# Substitutions at the interface between a nanobody and an A/B barrel protein

The target was a stress-response A/B barrel domain-containing protein.

Target sequence: MGGKILRVTMFKIPGKENQLKLAENYKKLSTEALKDGKPYILSLQAGPTIEDSRSNGFTFVAKTEFASLEDMKYYDDEDQVHLSLKKTALQMNIQEIVILYAEPLVTL

Starting nanobody sequence: EVQLVESGGGLVQAGGSLRLSCAASGFEVALNEMGWYRQAPGKQRVVVASITEFGKTKYPDSVKGRFTISRDNAKNTVYLQMNSLKPEDTAVYYCAKIFMLGESDNHWGQGTQVTVSS

Computed backbone of the complex, before any changes:
């Protein structure tokens, strides 16, 4: 048991070009995000969704993991690479964002 | 440093209107969810309006249709337009930079008093 946090962010972004641009920004985040000079994002996976009616129109998903809630708060409030990603994403005609985060009870 | 400075409060008769302003510094209003809360004497601070960075607004039923939150990203400022004011709207009004984990993590201003006389 620990403070590990799984975060899932889902986006409704029309237009494949913007979805791929968002993926490039997540790629930059995966290599450049630092806390106190060190990587702190435990894992990051992101990409356009595969079409399915149960997805309720969400077109892009990002999954990030953090060692603690404190690290996720840093990601959300202070990480300049993530804030730059957010600024870029606001130009992409985003129609909806859902953010879920949880302490995983089941891990393989 | 995050700072929020509210202004525009005062004494107003029931049925009147007020517009509150919140000047923000140390962060970009455009990139954050912002809100207005109020605290009546002896009561807990409660949300009366919020606006996401994408422009989506929410209001509790007690003020819906009477209060409007808005922002001017170029001035880094958030507003609360309060119409059809009632004595039960009397409270200290606070601007907030809303953090995702609930009110204990919000950044707050010092508040501005609104008093609605009958």
């Amino acid at each position: 048991m620990g403070g590990k946090i799984l975060r899932v962010t889902m986006f409704k972004i029309p237009g494949k070009e913007n979805q791929l641009k968002l993926a490039e920004n997540y790629k930059k985040l995966s290599t450049e995000a630092l806390k106190d000079g060190k990587p702190y994002i435990l894992s990051l996976q992101a990409g356009p969704t595969i079409e399915d009616s149960r997805s309720n129109g969400f077109t892009f998903v990002a999954k990030t993991e953090f060692a603690s809630l404190e690290d996720m708060k840093y990601y959300d409030d202070e990480d300049q690479v993530h804030l730059s990603l957010k600024k870029t994403a606001l130009q992409m005609n985003i129609q909806e964002i859902v953010i879920l985060y949880a302490e995983p009870l089941v891990t393989l | 440093e995050v700072q929020l400075v509210e202004s525009g409060g005062g004494l107003v008769q029931a049925g009147g209107s007020l517009r509150l302003s919140c000047a923000a510094s140390g962060f970009e209003v455009a990139l954050n969810e912002m809100g207005w809360y109020r605290q009546a004497p002896g009561k807990q601070r409660v949300v009366v309006a919020s606006i996401t960075e994408f422009g989506k607004t929410k209001y509790p039923d007690s003020v819906k249709g009477r209060f409007t939150i808005s922002r001017d990203n170029a001035k880094n400022t958030v507003y609360l337009q309060m119409n059809s004011l009632k004595p039960e709207d009397t409270a200290v009004y606070y601007c907030a930079k809303i953090f995702m984990l609930g009110e204990s993590d919000n950044h707050w201003g010092q508040g501005t008093q609104v008093t609605v006389s009958s």

All structures and outcomes described here were computed, and none was tested experimentally.

## CDR3 and CDR1 against the target's helices

With L101F (numbered sequentially along the chain), the binder was predicted to hold the target about as firmly as before. Leu101 in CDR3 lay against target Leu69, Lys73 and Tyr101. Phenylalanine kept these contacts and also reached target Met72, but the extra hydrophobic surface brought no evident benefit. The starting sequence remained the working design.

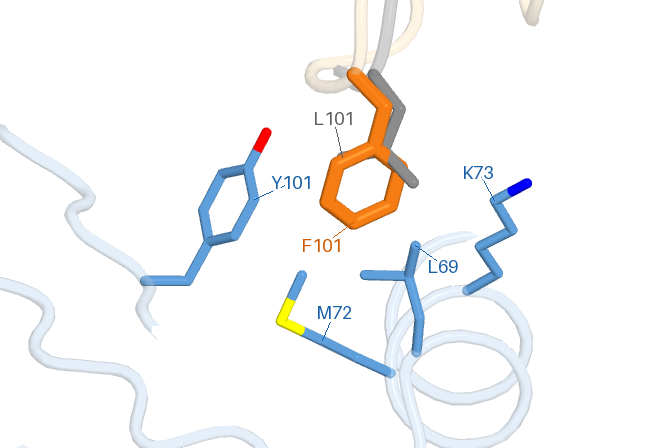
L101F beside target Leu69, Met72, Lys73 and Tyr101, with the old side chain in gray, the new one in orange and target residues in blue. Only one of the repeated predictions is pictured each time, with dashes for its possible hydrogen bonds; a bond that most other predictions lack is treated as absent in the text.

The predicted grip of the variant carrying E28D and L31F was looser. In CDR1, Glu28 had formed a salt bridge with target Lys87, while Leu31 rested on target Lys86 and Lys87 and made a backbone hydrogen bond to Lys86. The variant could not be placed reliably on the target. The shorter acid may have reached the lysine poorly, or the ring may have fitted badly, but the effects were not separated.

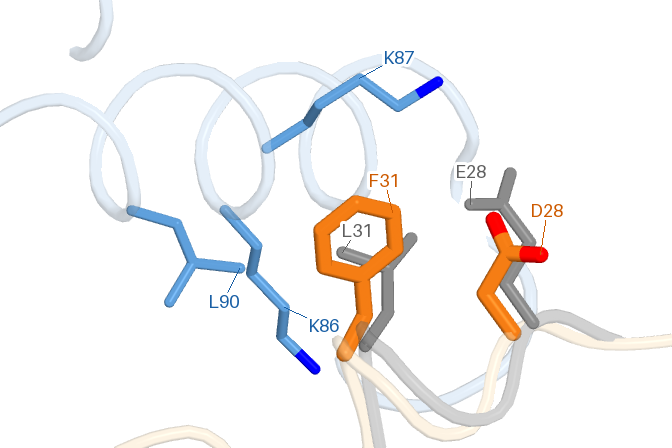
E28D and L31F near target Lys86, Lys87 and Leu90.

Making F99E left predicted binding about where it was. Phe99 in CDR3 had lain against target Lys73 and Asp77, and glutamate put a negative charge close to that aspartate. The nearby lysine may have offset the repulsion. The working design kept phenylalanine.

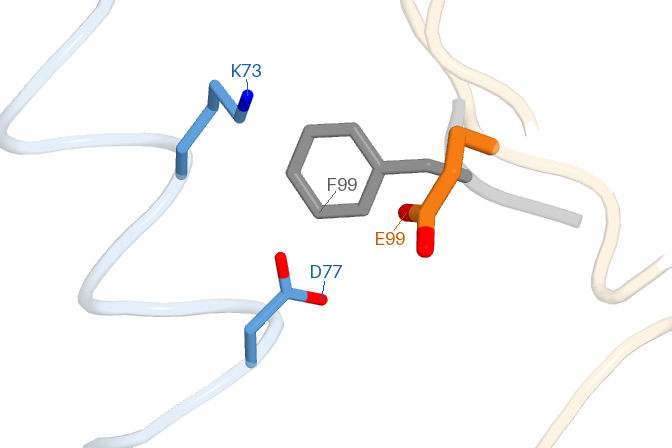
F99E beside target Lys73 and Asp77.

With L31W, the binder was predicted to hold the target less firmly. Leucine's fit against target Lys86 and Lys87 gave way to an uncertain binding arrangement. Because this substitution was made alone, it suggested that the site accommodated a compact aliphatic side chain better than a bulky indole.

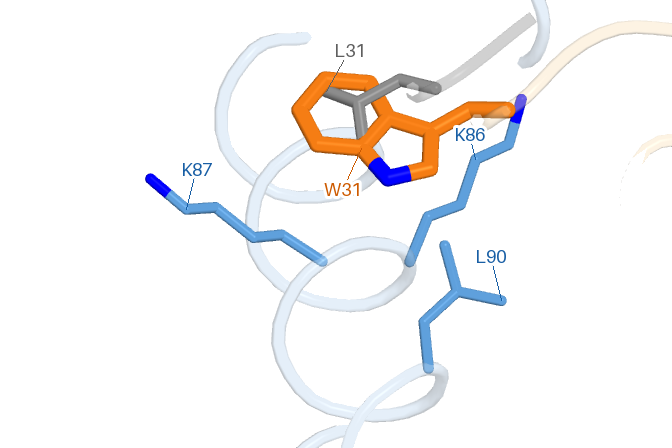
L31W near target Lys86, Lys87 and Leu90.

The design combining L31Y and E53Q had a looser modelled grip. Glu53 in CDR2 had formed a salt bridge with target Lys86, the same lysine that binder Leu31 touched. Glutamine removed the charge and tyrosine added bulk, so either could have disturbed this patch, although no dependable structure emerged to show how.

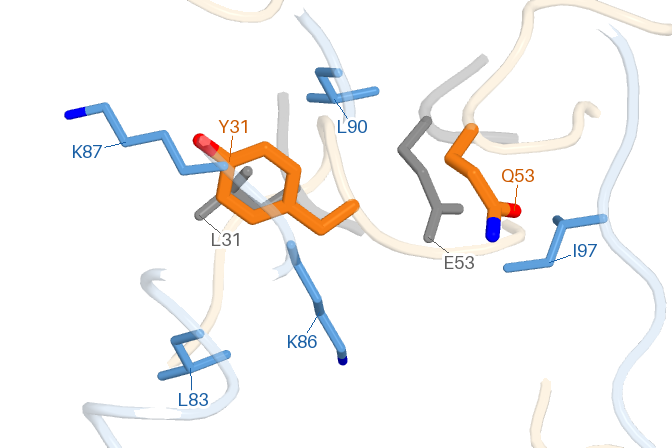
L31Y and E53Q near target Leu83, Lys86, Lys87, Leu90 and Ile97.

When M100E was made, predicted binding went down. Met100 in CDR3 had nestled against target Met72, Lys73 and Tyr101, with a backbone hydrogen bond to that tyrosine. The new contacts could not be assigned with confidence, but bringing a carboxylate onto this largely nonpolar surface would probably have been costly.

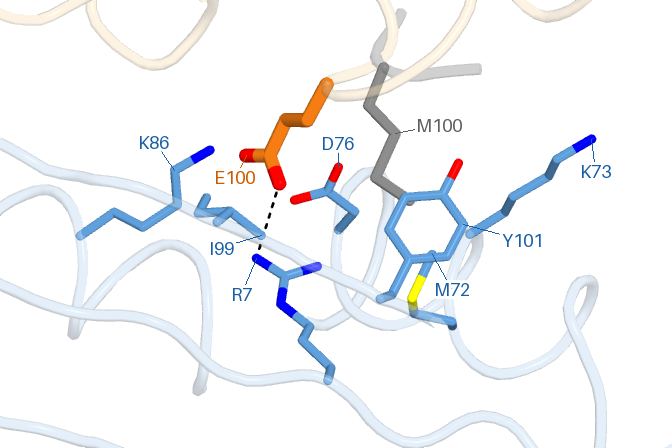
M100E among target residues including Met72, Lys73, Asp76 and Tyr101.

With E28I, the binder was expected to hold the target less firmly. Isoleucine could not reproduce the salt bridge from binder Glu28 to target Lys87, and the variant's position on the target was unresolved. Together with the earlier aspartate design, this was consistent with a need for both the charge and the reach of glutamate.

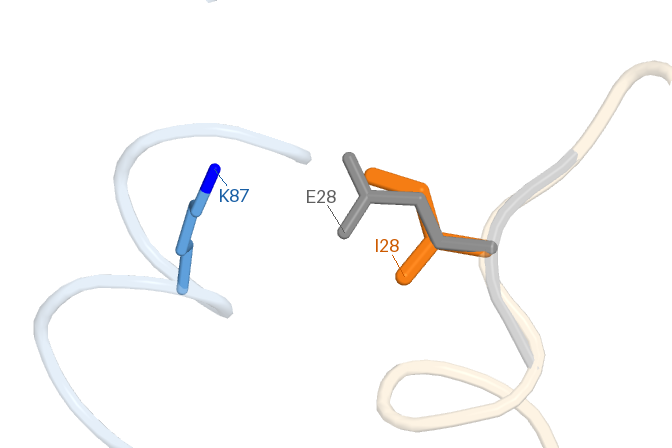
E28I near target Lys87, with the variant superimposed on the earlier design's pose.

The computed grip of the E53P and M100D variant was looser. Proline removed the acid that paired with target Lys86 and may have constrained CDR2, while aspartate put a charge where methionine had met target Met72 and Tyr101. The complex was too uncertain to show which mattered more. The working design was still the starting sequence.

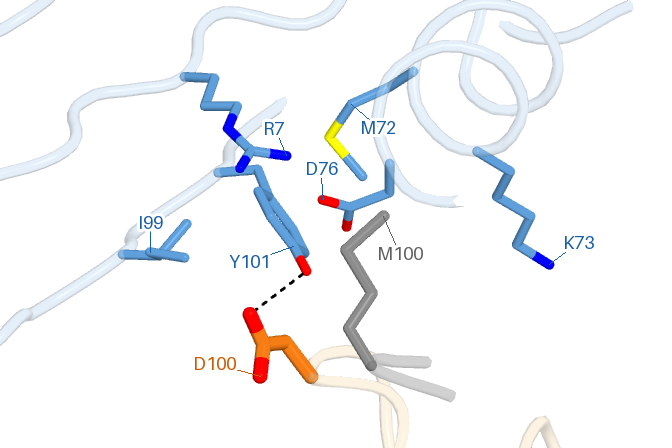
M100D among target residues including Met72, Lys73, Asp76 and Tyr101.

## Around target Asp77, Lys86 and Tyr101

Introducing N32H raised predicted binding. Asn32 in CDR1 had made no consistent contact, whereas histidine lay against target Asp77. Its larger, polar ring plausibly bridged a gap and suited the acidic neighbour. The backbone hydrogen bond between binder Met100 and target Tyr101 disappeared, but the balance was favorable and N32H entered the working design.

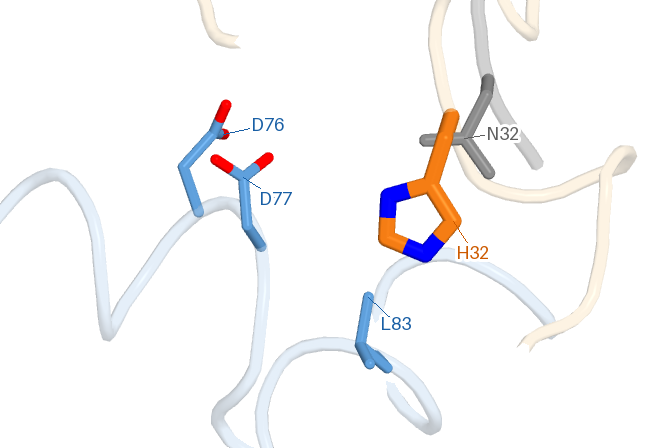
N32H near target Asp76, Asp77 and Leu83.

With L31Y and L101Y, the binder was predicted to hold the target less firmly than this new working design. Binder Tyr31 retained the backbone hydrogen bond to target Lys86 and contact with Leu83 and Lys87, but packed against Leu90 in place of Lys86. Binder Tyr101 kept leucine's partners, and both it and binder Met100 gained backbone hydrogen bonds to target Tyr101. These gains did not rescue the pair, which was dropped. Every design with an aromatic residue at position 31 had fared worse, making that substitution the likelier cause.

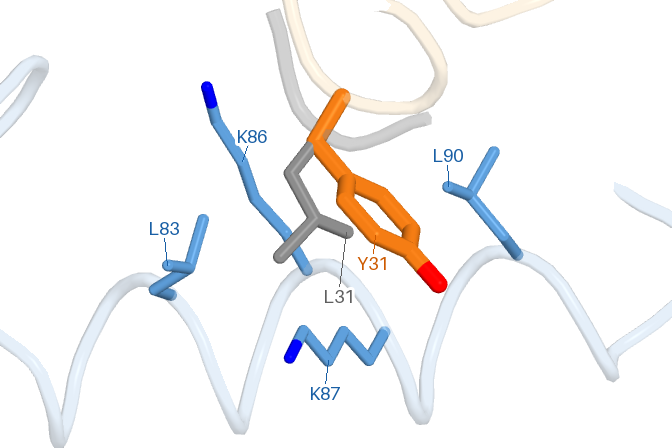
L31Y beside target Leu83, Lys86, Lys87 and Leu90.

The modelled grip of the E53L and F99Y variant was neither appreciably tighter nor looser. Leu53 still touched target Lys86 without the salt bridge, and Tyr99 rested on target Asp77 as phenylalanine had. Elsewhere, binder Met100 gained contact with target Lys73, and binder Leu31 lost its backbone hydrogen bond. The pair was not kept, but it suggested that the charge at position 53 was dispensable.

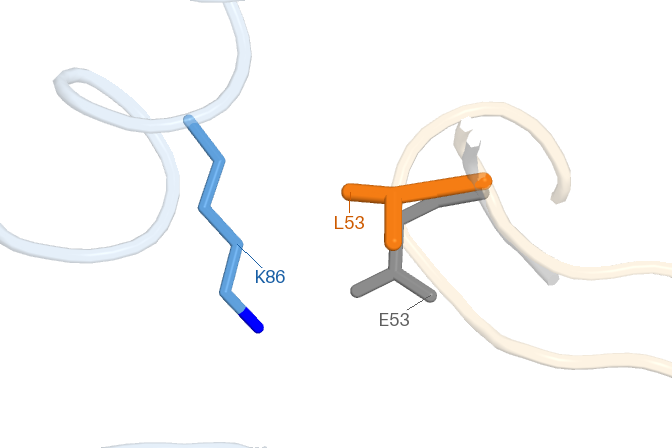
E53L beside target Lys86.

Making M100G left predicted binding essentially unchanged. In the working design, Met100 now lay against target Asp76, Ile99 and Tyr101, whereas glycine only grazed the tyrosine. The contacts did not explain why losing this packing cost so little. Methionine was retained.

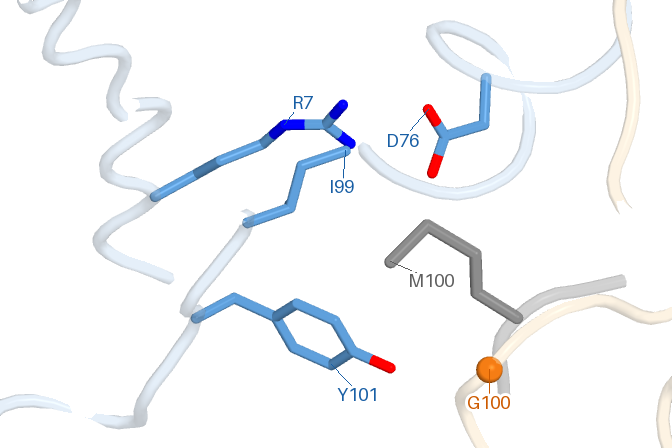
M100G near target Arg7, Asp76, Ile99 and Tyr101.

With M100F, the binder was predicted to hold the target about as firmly. The ring kept contact with target Tyr101 and exchanged Asp76 and Ile99 for Leu69, Met72 and Lys73, while binder Leu101 lost its packing against target Tyr101. The neighbouring binder residues may simply have traded hydrophobic contact, and the substitution was not adopted.

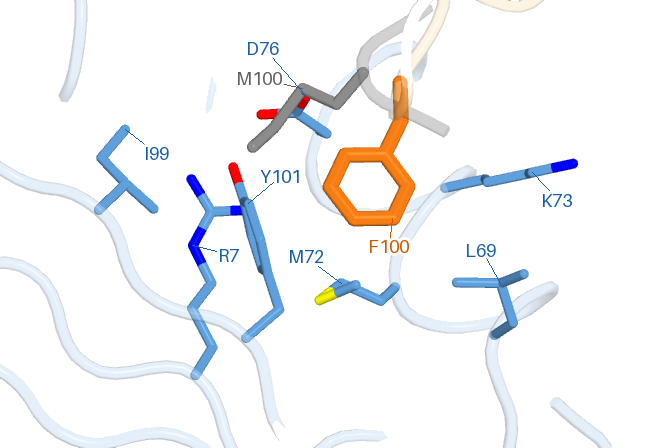
M100F among target residues including Leu69, Met72, Lys73 and Tyr101.

The design carrying E53M and D105Y had a tighter predicted grip. Met53 gave up the salt bridge to target Lys86 but stayed against that residue and reached Leu90. In CDR3, Tyr105 replaced a salt bridge to target Lys73 with packing against Lys73 and Leu69. Binder Phe99 also gained contact with target Leu69, while binder His32 left target Asp77.

A lysine offers a hydrocarbon stem as well as a charged tip, and covering that stem together with an adjacent leucine may have been worth more than an exposed ion pair. Neither substitution was tested alone, and both joined the working design.

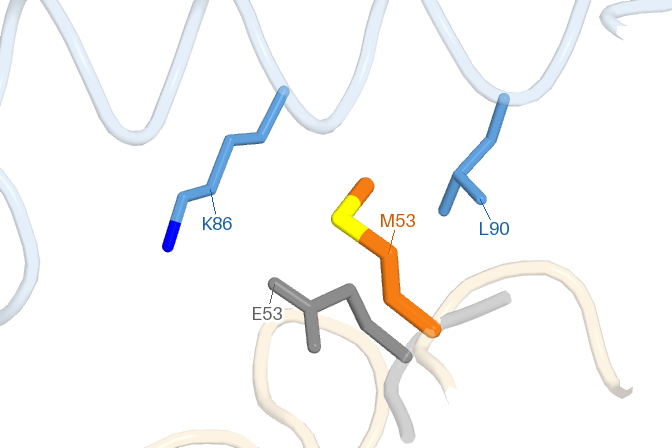
E53M beside target Lys86 and Leu90.

## The CDR3 tip and the interface margins

When K56N and M100G were made together, predicted binding fell. Position 56 in CDR2 had no persistent target contact as either lysine or asparagine. Glycine removed the remaining contact of Met100, with target Tyr101, and binder Phe99 came away from target Leu69. Methionine may have helped to support CDR3 in this background. Neither substitution was kept.

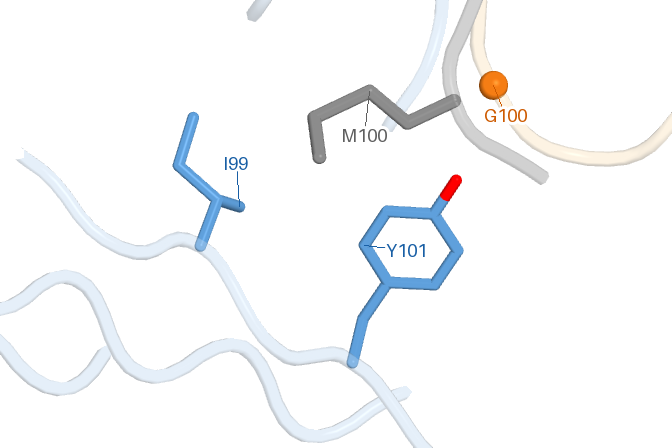
M100G near target Ile99 and Tyr101.

With K56N and N106H, the binder was predicted to hold the target far less firmly. Neither position 56 nor position 106 in CDR3 touched the target consistently before or after, although binder Phe99 again lost target Leu69. Direct contacts did not account for so large a decline, which may have reflected altered loop shape. The working design stayed as it was.

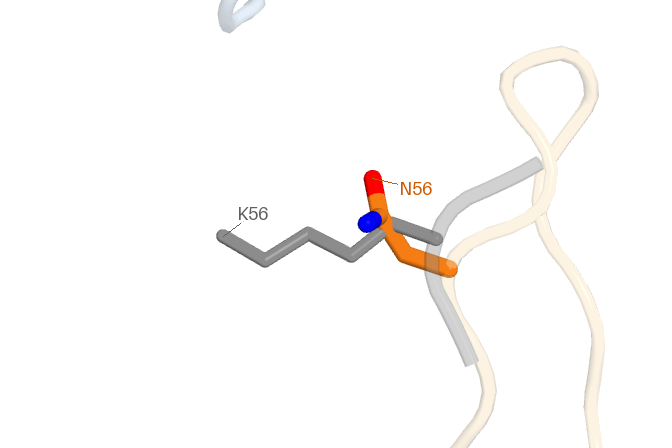
K56N, with no target residue near enough to be shown.

The modelled grip of the L101G and G102D variant was tighter. Binder Leu101 by now only brushed target Leu69 and Tyr101, and its glycine replacement made no steady contact, nor did either residue at position 102. The contacts therefore left the gain unexplained. Moving the glycine may have eased the CDR3 turn, with a polar aspartate better suited to solvent than an underused leucine. Both substitutions were carried forward.

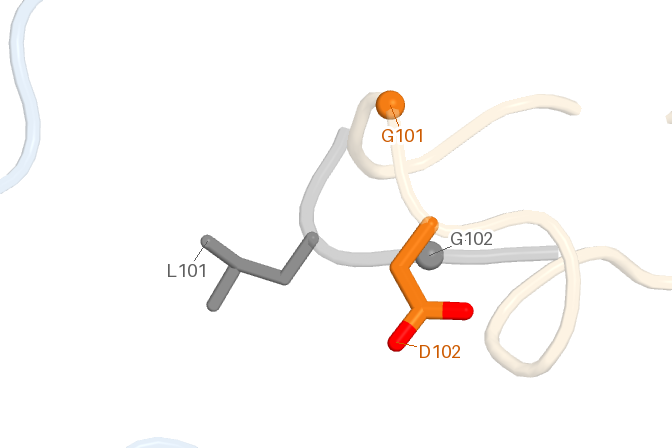
L101G and G102D, with the previous binder superimposed on the new pose and no target residue near enough to be shown.

Making M100G in this working design lowered predicted binding. Methionine's packing against target Tyr101 dwindled to a glancing touch, and binder Lys97 in CDR3 lost its salt bridge to target Asp77, although binder His32 regained contact with that aspartate. A substitution tolerated earlier was thus unfavorable here, perhaps because consecutive glycines at positions 100 and 101 left the loop too flexible. Met100 stayed.

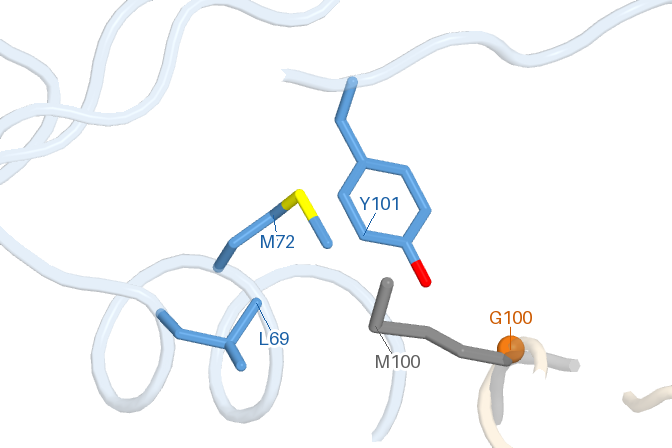
M100G near target Leu69, Met72 and Tyr101.

With K56N and M100G together, the same working design was predicted to hold the target far less firmly. Gly100 again scarcely reached target Tyr101, and binder His32 again met target Asp77. The decline exceeded that for M100G alone, which implicated K56N even though neither residue at that position made a stable target contact. Lys56 may have had an indirect structural or electrostatic role, and the pair was rejected.

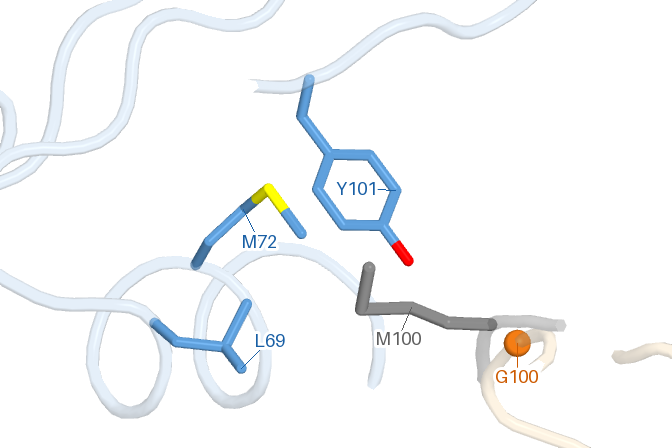
M100G, in the design also carrying K56N, near target Leu69, Met72 and Tyr101.

## The complete interface

The best design carried N32H, E53M, L101G, G102D and D105Y. It was predicted to bind far better than the starting nanobody, with moderate confidence in the modelled interface.

Final sequence: EVQLVESGGGLVQAGGSLRLSCAASGFEVALHEMGWYRQAPGKQRVVVASITMFGKTKYPDSVKGRFTISRDNAKNTVYLQMNSLKPEDTAVYYCAKIFMGDESYNHWGQGTQVTVSS

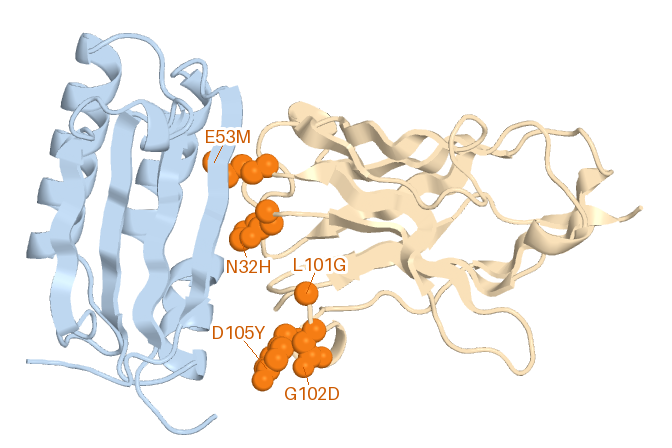
The final complex, with the target in pale blue, the binder in pale orange and side chains that differ from the start as orange spheres.

The predictions favored a binder that covered the target's nonpolar surfaces and lysine stems while keeping selected salt bridges. On one side, this meant a compact Leu31 against target Leu83, Lys86 and Lys87, a flexible, nonpolar Met53 against target Lys86 and Leu90, and an aromatic Phe54 against target Leu90, Ile94 and Ile97. On the other, CDR3 supplied large hydrophobic side chains: Phe99 covered target Leu69, Met72, Lys73 and Asp76, Met100 met target Tyr101, and Tyr105 met target Leu69. The polar anchors were an acid at position 28 for target Lys87, a base at position 97 for target Asp77, and a hydrogen bond from binder His107 to target Lys73.

Away from the steady contacts, the predictions favored keeping binder His32, Lys56 and the Gly101 and Asp102 pair. They argued against aromatic residues at position 31, replacement of Glu28, acids at position 100 and, once the neighbouring CDR3 residues had changed, glycine at position 100.